# Mutating a minibinder against 1,4-dihydroxy-2-naphthoyl-CoA hydrolase

The target was 1,4-dihydroxy-2-naphthoyl-CoA hydrolase.

Target sequence: MTQKDYTLAATIRVRYSETDQMGVVYYANYLDWFEVARTELCRLSGIPYSKWEEDGLILPVVETHCRYKHPARYDDQIQLWCRITDVKIYSVTFEYRLLRASDYKLIAEGWTKHGCTNCEGRLYKKEHPFYNWLMSQEQSEPSGE

Starting binder sequence: MEKEYPFSISWSRPFDENGKPTTPTIRIEVDFDQLNKIVKDEKPELKPFDPKAQEELLNKLKSGNFSAKELLDLAIEILKKQ

Here is the predicted structure of the unmutated complex.
């Protein structure tokens, strides 16, 4: 497995409600799987995302990108791999790789970019309560500096 | 053979100066060279997408939620009218 610096946040099983009449997953459902991945990553860190919001950090999605590689089908198990990248005071990016569990084929990959806002929807201009934690989790390509 | 699907979708809803979300935009990118190869495997008699057919596909993709199967069927439908 070449998921270096990614965490296996969850494994899900594709349900009928996520597929067309031929059992092939609708593309919008991959974005729901991105959400599962990032919220489970937060939970694995010890503090679920709902607690982040209670503690003053809201992460609205500003941008989503999904590259569709191979179709997923009803009853496939999909591994949801996630990592945190590009941490700034005012934003954070989550990156995703979705793998079919039976053969590790890459189903899709992508990222979501989030604003770091307070409860009033204003971007933070200085350290918010989770900034140092996010910096400690940040992953980057070794050659990307 | 399993081929990689030839498209990506981006949604963007940036925040304005007051921290409020703006009107979302959708960007769809399709590798038509790869899509033409996929379609040719299914329907070798169809001609490749011309620019008008490409525009029609992109416009339809912006308006719907599709599976890979439905996207291929839509592509074939458009090419049959070309």

All structures and binding effects described here were predicted by computation, and none was measured in a laboratory.

## 1. Serine in place of Asn65

Serine in place of binder Asn65 versus the starting design: the predicted binding advantage went to the starting design. It remained the parent, the best design so far and the basis of the next candidate.

In its loop, Asn65 had rested against target Tyr26 and Ala28 and hydrogen-bonded to the Ala28 backbone. The serine candidate could not be placed reliably on the target. Serine is also polar, but may have been too short to make that bond.

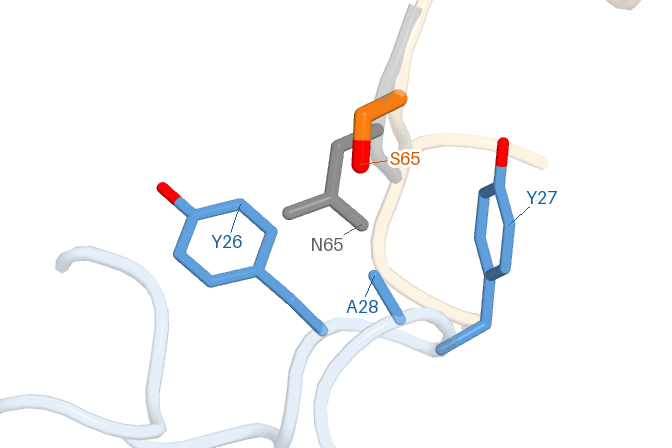
Serine (orange) in place of binder Asn65 (gray), with target Tyr26, Tyr27 and Ala28 in blue. Only one of the repeated predictions is pictured each time, with dashes for its possible hydrogen bonds; a bond that most other predictions lack is treated as absent in the text.

## 2. Histidine in place of Arg13, glutamine in place of Glu70

Benchmarked against the parent, the candidate with histidine in place of Arg13 and glutamine in place of Glu70 ranked about equally for predicted binding. The parent stayed.

Loop position 13 kept its backbone hydrogen bond with target Val62. In the binder's third helix, Gln70 removed a negative charge near target Asp20 but only grazed Asp20 and Tyr26. Binder Ser67 also lost its packing against that tyrosine. Any relief of charge repulsion brought no evident net gain.

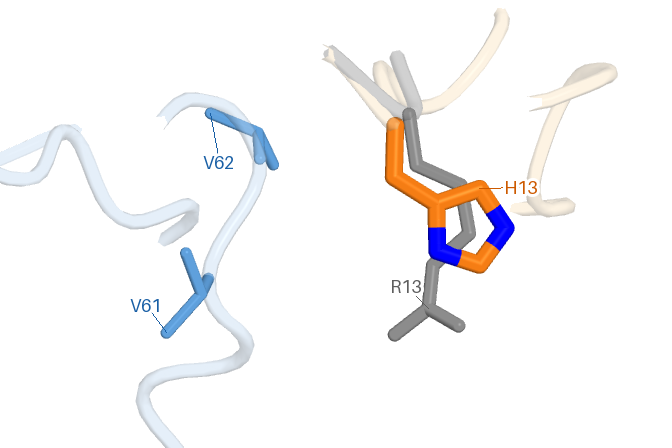
Histidine in place of binder Arg13, with target Val61 and Val62.

## 3. Methionine in place of Phe7

With methionine in place of Phe7, predicted affinity improved, and this candidate became the parent.

Both residues, in the binder's first strand, packed against target Tyr27 and Tyr68 and shared a backbone hydrogen bond with Tyr68. The contacts therefore did not explain the gain, although flexible methionine may have fitted the two tyrosines more comfortably than a rigid ring.

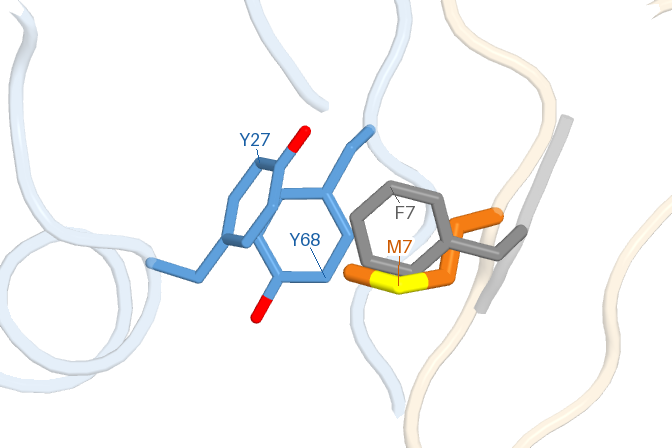
Methionine in place of binder Phe7, with target Tyr27 and Tyr68.

## 4. Alanine in place of Gly19

Relative to the parent, alanine in place of Gly19 did not appreciably alter the modelled association and was not kept.

This loop glycine had only brushed target Gly121 and Arg122, and alanine made no lasting contact. An extra methyl group apparently mattered little at the fringe of the interface.

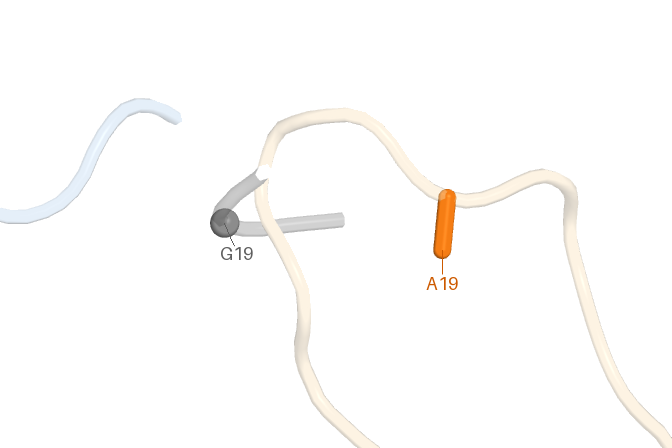
Alanine in place of binder Gly19, with the old binder overlaid on the new pose and no target residue near enough to draw.

## 5. Lysine in place of Glu4

Lysine in place of Glu4 versus the parent: predicted binding favored the parent, which was retained.

Glu4, in a binder loop, had lain against target Lys69 and His70, and in the starting design it had formed a salt bridge with Lys69. The lysine candidate had no dependable bound arrangement. Reversing the charge beside a target lysine plausibly introduced repulsion.

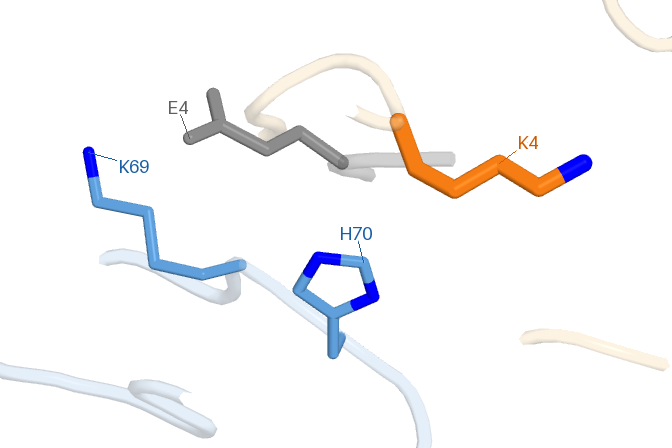
Lysine in place of binder Glu4, with target Lys69 and His70.

## 6. Threonine in place of Glu4, asparagine in place of Arg13

Compared with the parent, the candidate with threonine in place of Glu4 and asparagine in place of Arg13 ranked lower for predicted binding and was dropped.

Thr4 still touched target Lys69 but no longer His70, while Asn13 preserved the backbone bond with target Val62. Binder Glu2 gained a salt bridge with target Lys105. Losing the glutamate may again have been costly, but the two mutations' effects could not be separated.

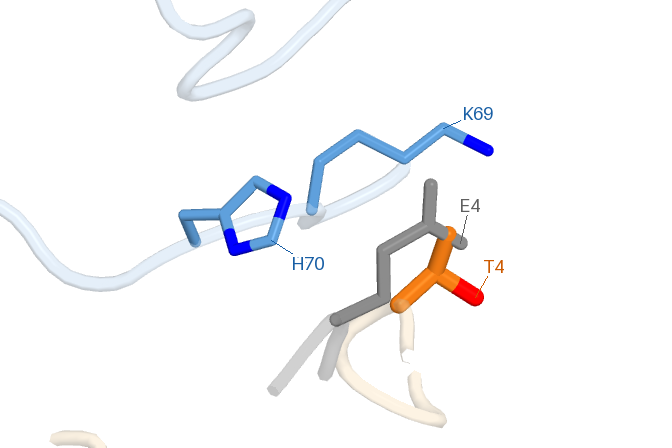
Threonine in place of binder Glu4, with target Lys69 and His70.

## 7. Tyrosine in place of Ser12, lysine in place of Ser67

With tyrosine in place of Ser12 and lysine in place of Ser67, predicted affinity was greatly reduced. Neither mutation was kept.

Ser12, in the first strand, had scarcely reached target Val62 and Glu63. Ser67, in a loop, had hydrogen-bonded to target Asp20 and nestled against Asp20 and Val24. No trustworthy pose emerged for the candidate. Lysine can pair with aspartate, but perhaps lacked room here, and the bulky tyrosine could also have contributed.

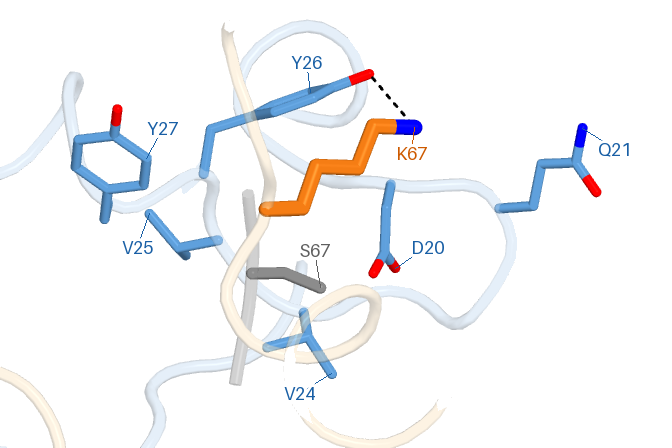
Lysine in place of binder Ser67, with target residues including Asp20, Val24 and Tyr26.

## 8. Phenylalanine in place of Ala68, methionine in place of Leu71

Relative to the parent, phenylalanine in place of Ala68 and methionine in place of Leu71 strengthened the predicted association. Both were carried forward.

The two sat in the binder's third helix. Phe68 packed against target Pro71, as alanine had. Leu71 had skimmed target Tyr27, whereas Met71 had no persistent target contact. Aromatic rings often stack well on proline, which could explain the gain, but neither mutation was tested alone.

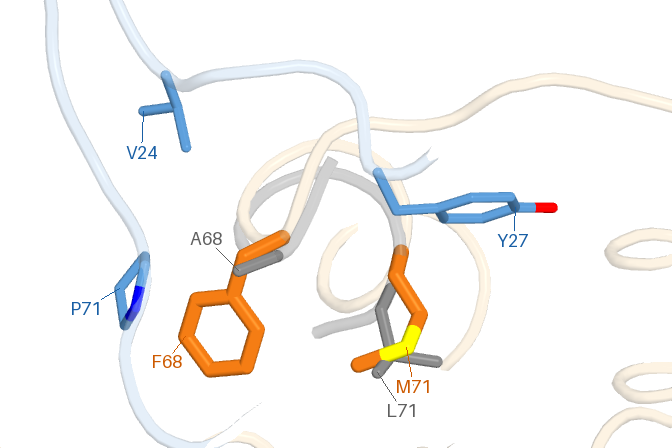
Phenylalanine in place of binder Ala68 and methionine in place of binder Leu71, with target Val24, Tyr27 and Pro71.

## 9. Histidine in place of Arg13 and Ser67

Histidine in place of both Arg13 and Ser67 versus the parent: the parent held a large advantage in predicted binding and stayed.

The candidate's placement was too uncertain to show whether the bonds from position 13 to target Val62 and from position 67 to target Asp20 survived. Because His13 had been tolerated in candidate 2, suspicion fell on the larger side chain at position 67.

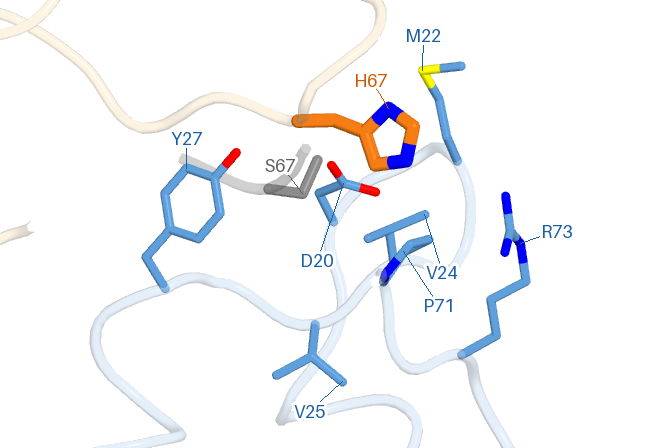
Histidine in place of binder Ser67, with target residues including Asp20, Met22 and Val24.

## 10. Phenylalanine in place of Leu61

Benchmarked against the parent, the candidate with phenylalanine in place of Leu61 ranked lower for computed binding and was set aside.

Leu61, in the second helix, had hydrogen-bonded through its backbone to target Tyr27. Phe61 held no steady contact with the target. The ring may have shifted the local backbone, which is one way a side chain can disturb a bond it does not itself make.

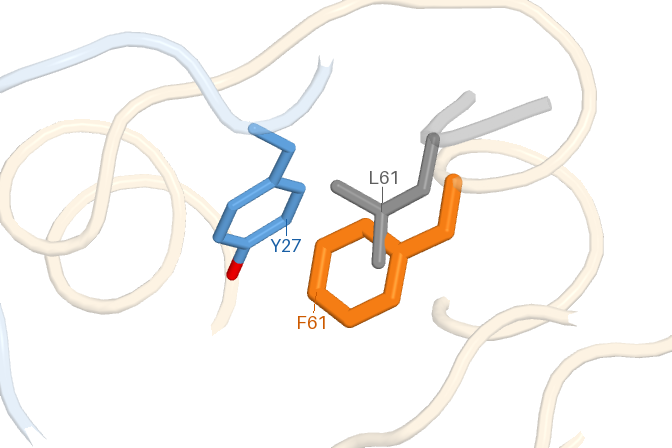
Phenylalanine in place of binder Leu61, with target Tyr27.

## 11. Tyrosine in place of Arg13, lysine in place of Ser67

Predicted affinity with tyrosine in place of Arg13 and lysine in place of Ser67 fell sharply, leaving the parent unchanged.

In the parent, Arg13 had bonded to the backbone of target Val62, and Ser67 had engaged target Asp20 and Val24. The candidate gave no reliable pose. All three candidates that enlarged Ser67 had now fared alike, suggesting a tight site, although each carried a second mutation.

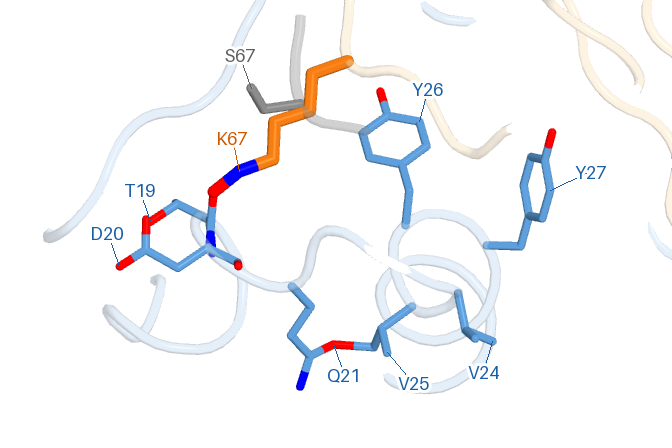
Lysine in place of binder Ser67, with target residues including Thr19, Asp20 and Val24.

## 12. Lysine in place of Trp11, leucine in place of Phe15

Lysine in place of Trp11 and leucine in place of Phe15 strengthened the modelled association relative to the parent. This candidate became the new parent.

In the first strand, Lys11 retained tryptophan's packing against target Leu31 and its backbone bond with target Thr64, but lost the packing on Thr64. In the following loop, Leu15 still touched target Pro60 and Val62 while giving up Thr117 and Leu123. Binder Ile9 gained a backbone hydrogen bond to target His65. Slimmer side chains may have let the binder and target strands pair better, though neither mutation could be credited individually.

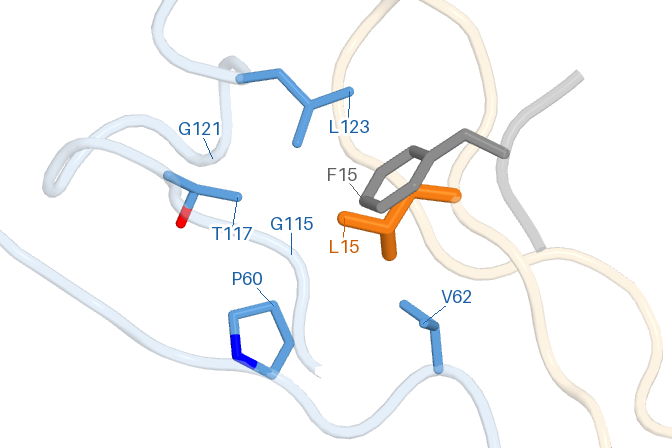
Leucine in place of binder Phe15, with target residues including Pro60, Val62, Thr117 and Leu123.

## 13. Alanine in place of Arg13

Alanine in place of Arg13 versus the parent: the predicted binding advantage went to the candidate, which took over as parent.

The backbone bond with target Val62 persisted, and binder Pro21 now packed against target Pro60. Arginine's long side chain was unnecessary for that bond, and trimming it may have let the loop settle closer. The histidine, asparagine and tyrosine tried earlier were all larger than alanine, and none had been tested alone.

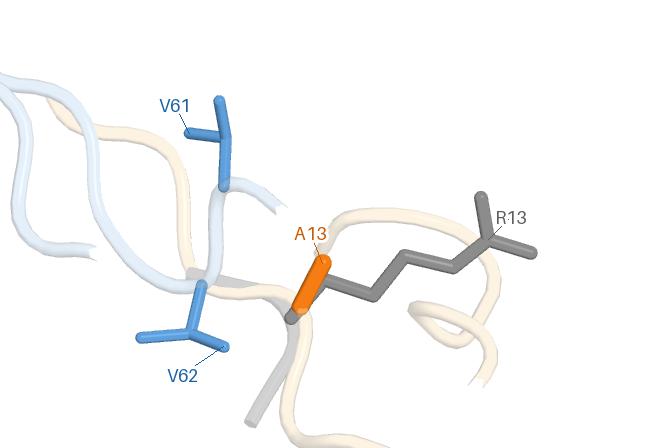
Alanine in place of binder Arg13, with target Val61 and Val62.

## 14. Phenylalanine in place of Met7

Set against the parent, the candidate with phenylalanine in place of Met7 ranked lower for predicted binding, so methionine stayed.

This reversion preserved the packing against target Tyr27 and Tyr68 and the backbone bond with Tyr68. Elsewhere, binder Glu4 gained contact with target Lys69, while binder Phe68 lost target Pro71. The result echoed candidate 3: methionine was preferred in both backgrounds, possibly for its adaptable shape.

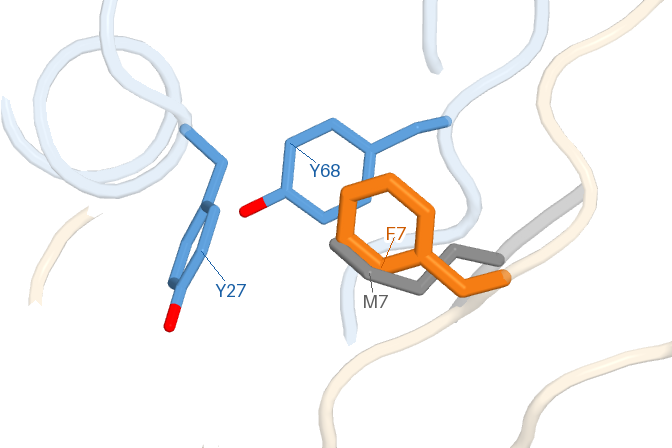
Phenylalanine in place of binder Met7, with target Tyr27 and Tyr68.

## 15. Alanine in place of Ser8, aspartate in place of Glu70

With alanine in place of Ser8 and aspartate in place of Glu70, computed affinity was much reduced, and the candidate was discarded.

Strand position 8 still touched target Arg67, which gained a salt bridge with binder Glu29. Glu70 had packed against target Asp20 despite their like charges, but the shorter Asp70 made no stable contact. Binder Gly64 lost its backbone bond to target Tyr27, and binder Asn65 and Lys69 lost packing on target Ala28 and Val24, respectively. Together, these losses suggested that this whole stretch had shifted.

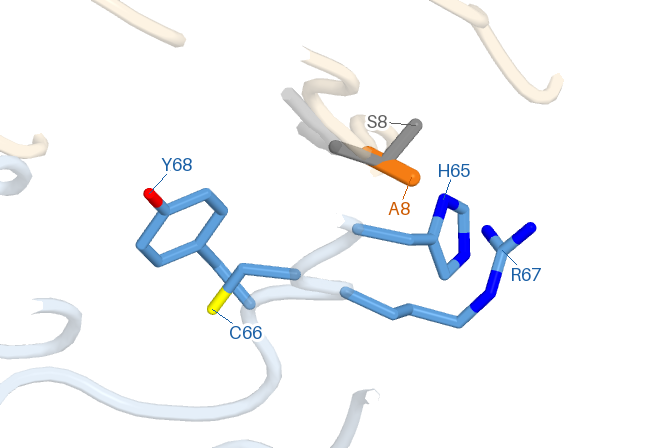
Alanine in place of binder Ser8, with target His65, Cys66, Arg67 and Tyr68.

## 16. Methionine in place of Lys11, glutamate in place of Leu15

Relative to the parent, methionine in place of Lys11 and glutamate in place of Leu15 greatly weakened the predicted association. Neither was adopted.

Met11 maintained the backbone bond with target Thr64. Leu15 had covered target Pro60, Val62 and Leu123 in this parent, whereas Glu15 merely brushed the last two. Binder Pro21 also parted from target Pro60. Placing a charge against this nonpolar patch was the likelier cause, though it was not isolated.

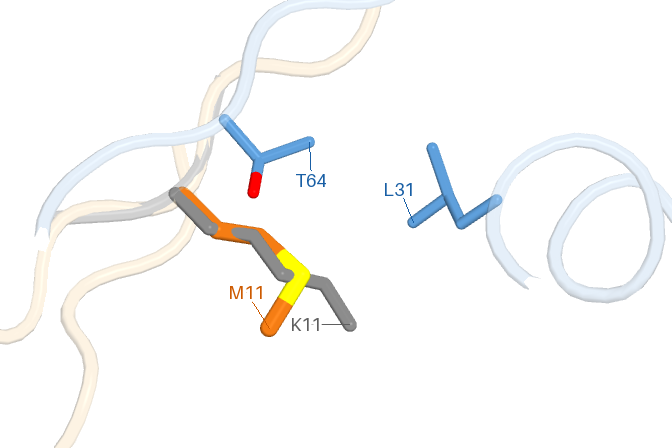
Methionine in place of binder Lys11, with target Leu31 and Thr64.

## 17. Glutamine in place of Glu2, tyrosine in place of Gly64

Glutamine in place of Glu2 and tyrosine in place of Gly64 versus the parent: predicted binding strongly favored the parent, which was kept.

Both positions lay in loops. Glu2 had formed a salt bridge with target Arg100, albeit near the like charge of target Asp103, while Gln2 only grazed target Lys105. Tyr64 traded glycine's backbone bond to target Tyr27 for one with Ala28, and packed against target Ala28 and Leu31.

Binder Tyr5 and Lys69 gained contacts with target Tyr27 and Met22, respectively. However, binder Ile9 and Leu61 lost target Tyr27, and binder Asn65 lost target Tyr26. The new contacts apparently did not compensate for those displaced.

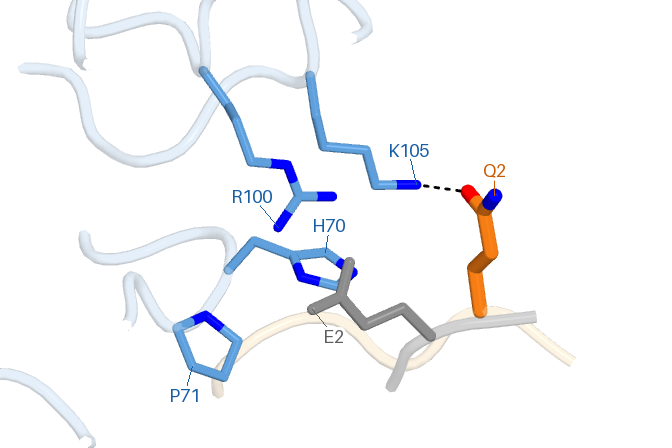
Glutamine in place of binder Glu2, with target His70, Pro71, Arg100 and Lys105.

## 18. Tryptophan in place of Ile9, tyrosine in place of Gly64

Benchmarked against the parent, the candidate with tryptophan in place of Ile9 and tyrosine in place of Gly64 ranked far lower for predicted binding and was dropped.

In the first strand, Trp9 kept isoleucine's packing against target Tyr27 and Tyr68 and its backbone bond with target Cys66. It added a hydrogen bond to Tyr27 and contacts with target Leu31 and Thr64. Yet binder positions 61 and 64 both lost their backbone bonds to Tyr27, and binder Pro21 left target Pro60. Both Tyr64 candidates had lost those two bonds, hinting that this loop needed glycine's small size or flexibility.

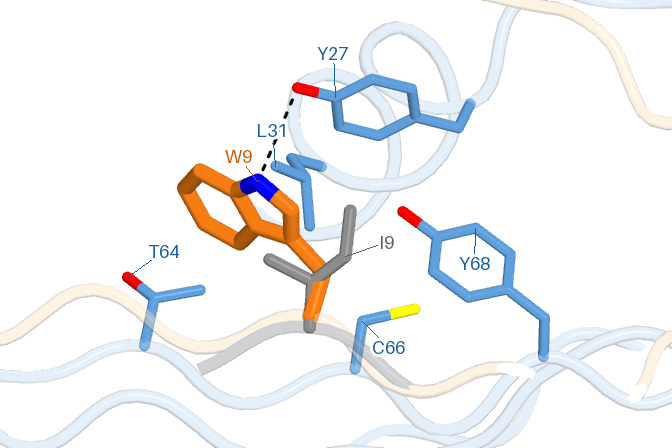
Tryptophan in place of binder Ile9, with target Tyr27, Leu31, Thr64, Cys66 and Tyr68.

## 19. Glycine in place of Asn65

Predicted affinity with glycine in place of Asn65 was greatly reduced, and the parent stood.

Gly65 hardly reached target Tyr26 and lacked asparagine's packing and hydrogen bond with target Ala28. Binder Ser67 gained contact with Tyr26, but binder Gly64 lost its bond to target Tyr27. Together with candidate 1, this suggested that the asparagine side chain anchored the loop.

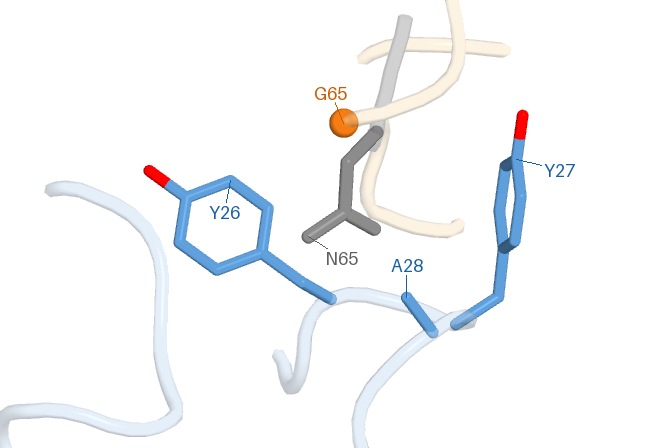
Glycine in place of binder Asn65, with target Tyr26, Tyr27 and Ala28.

## What the predictions favored

The best design overall was candidate 13, carrying Met7, Lys11, Ala13, Leu15, Phe68 and Met71. It ranked far above the starting design for predicted binding, and its interface was modelled with confidence.

Final binder sequence: MEKEYPMSISKSAPLDENGKPTTPTIRIEVDFDQLNKIVKDEKPELKPFDPKAQEELLNKLKSGNFSFKEMLDLAIEILKKQ

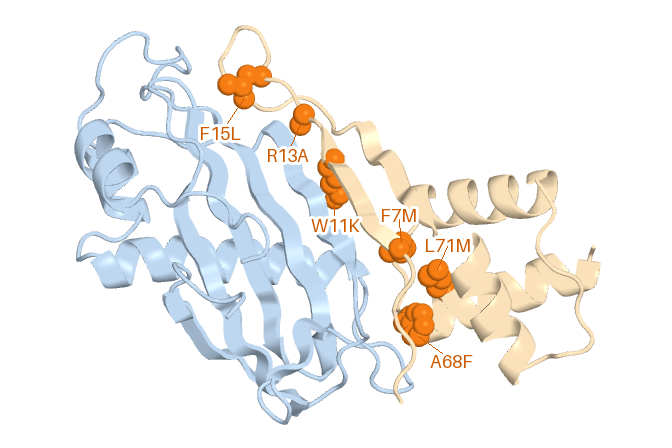
The whole final complex, with the target in pale blue, the binder in pale orange and the side chains that differ from the start as orange spheres.

The predictions favored a binder whose positions 5, 7, 9, 11 and 13 paired backbone to backbone with target Lys69, Tyr68, Cys66, Thr64 and Val62. Along this stretch, single mutations supported flexible methionine at 7 and small alanine at 13. Lysine at 11 with nonpolar leucine at 15 was favored as a pair, as was phenylalanine at 68, against target Pro71, with methionine at 71.

A second binder segment met target Asp20 and Val24 through Ala28. Here the predictions favored keeping the original residues: Leu61 and Gly64 for their backbone bonds to target Tyr27, the Asn65 amide for target Ala28, and small, polar Ser67 for target Asp20.

They argued against lysine at binder position 4, phenylalanine at 61 and shorter residues at 65. Less directly, through paired mutations, they also argued against a negative charge at 15, bulk at 64 or 67, and shortening Glu70.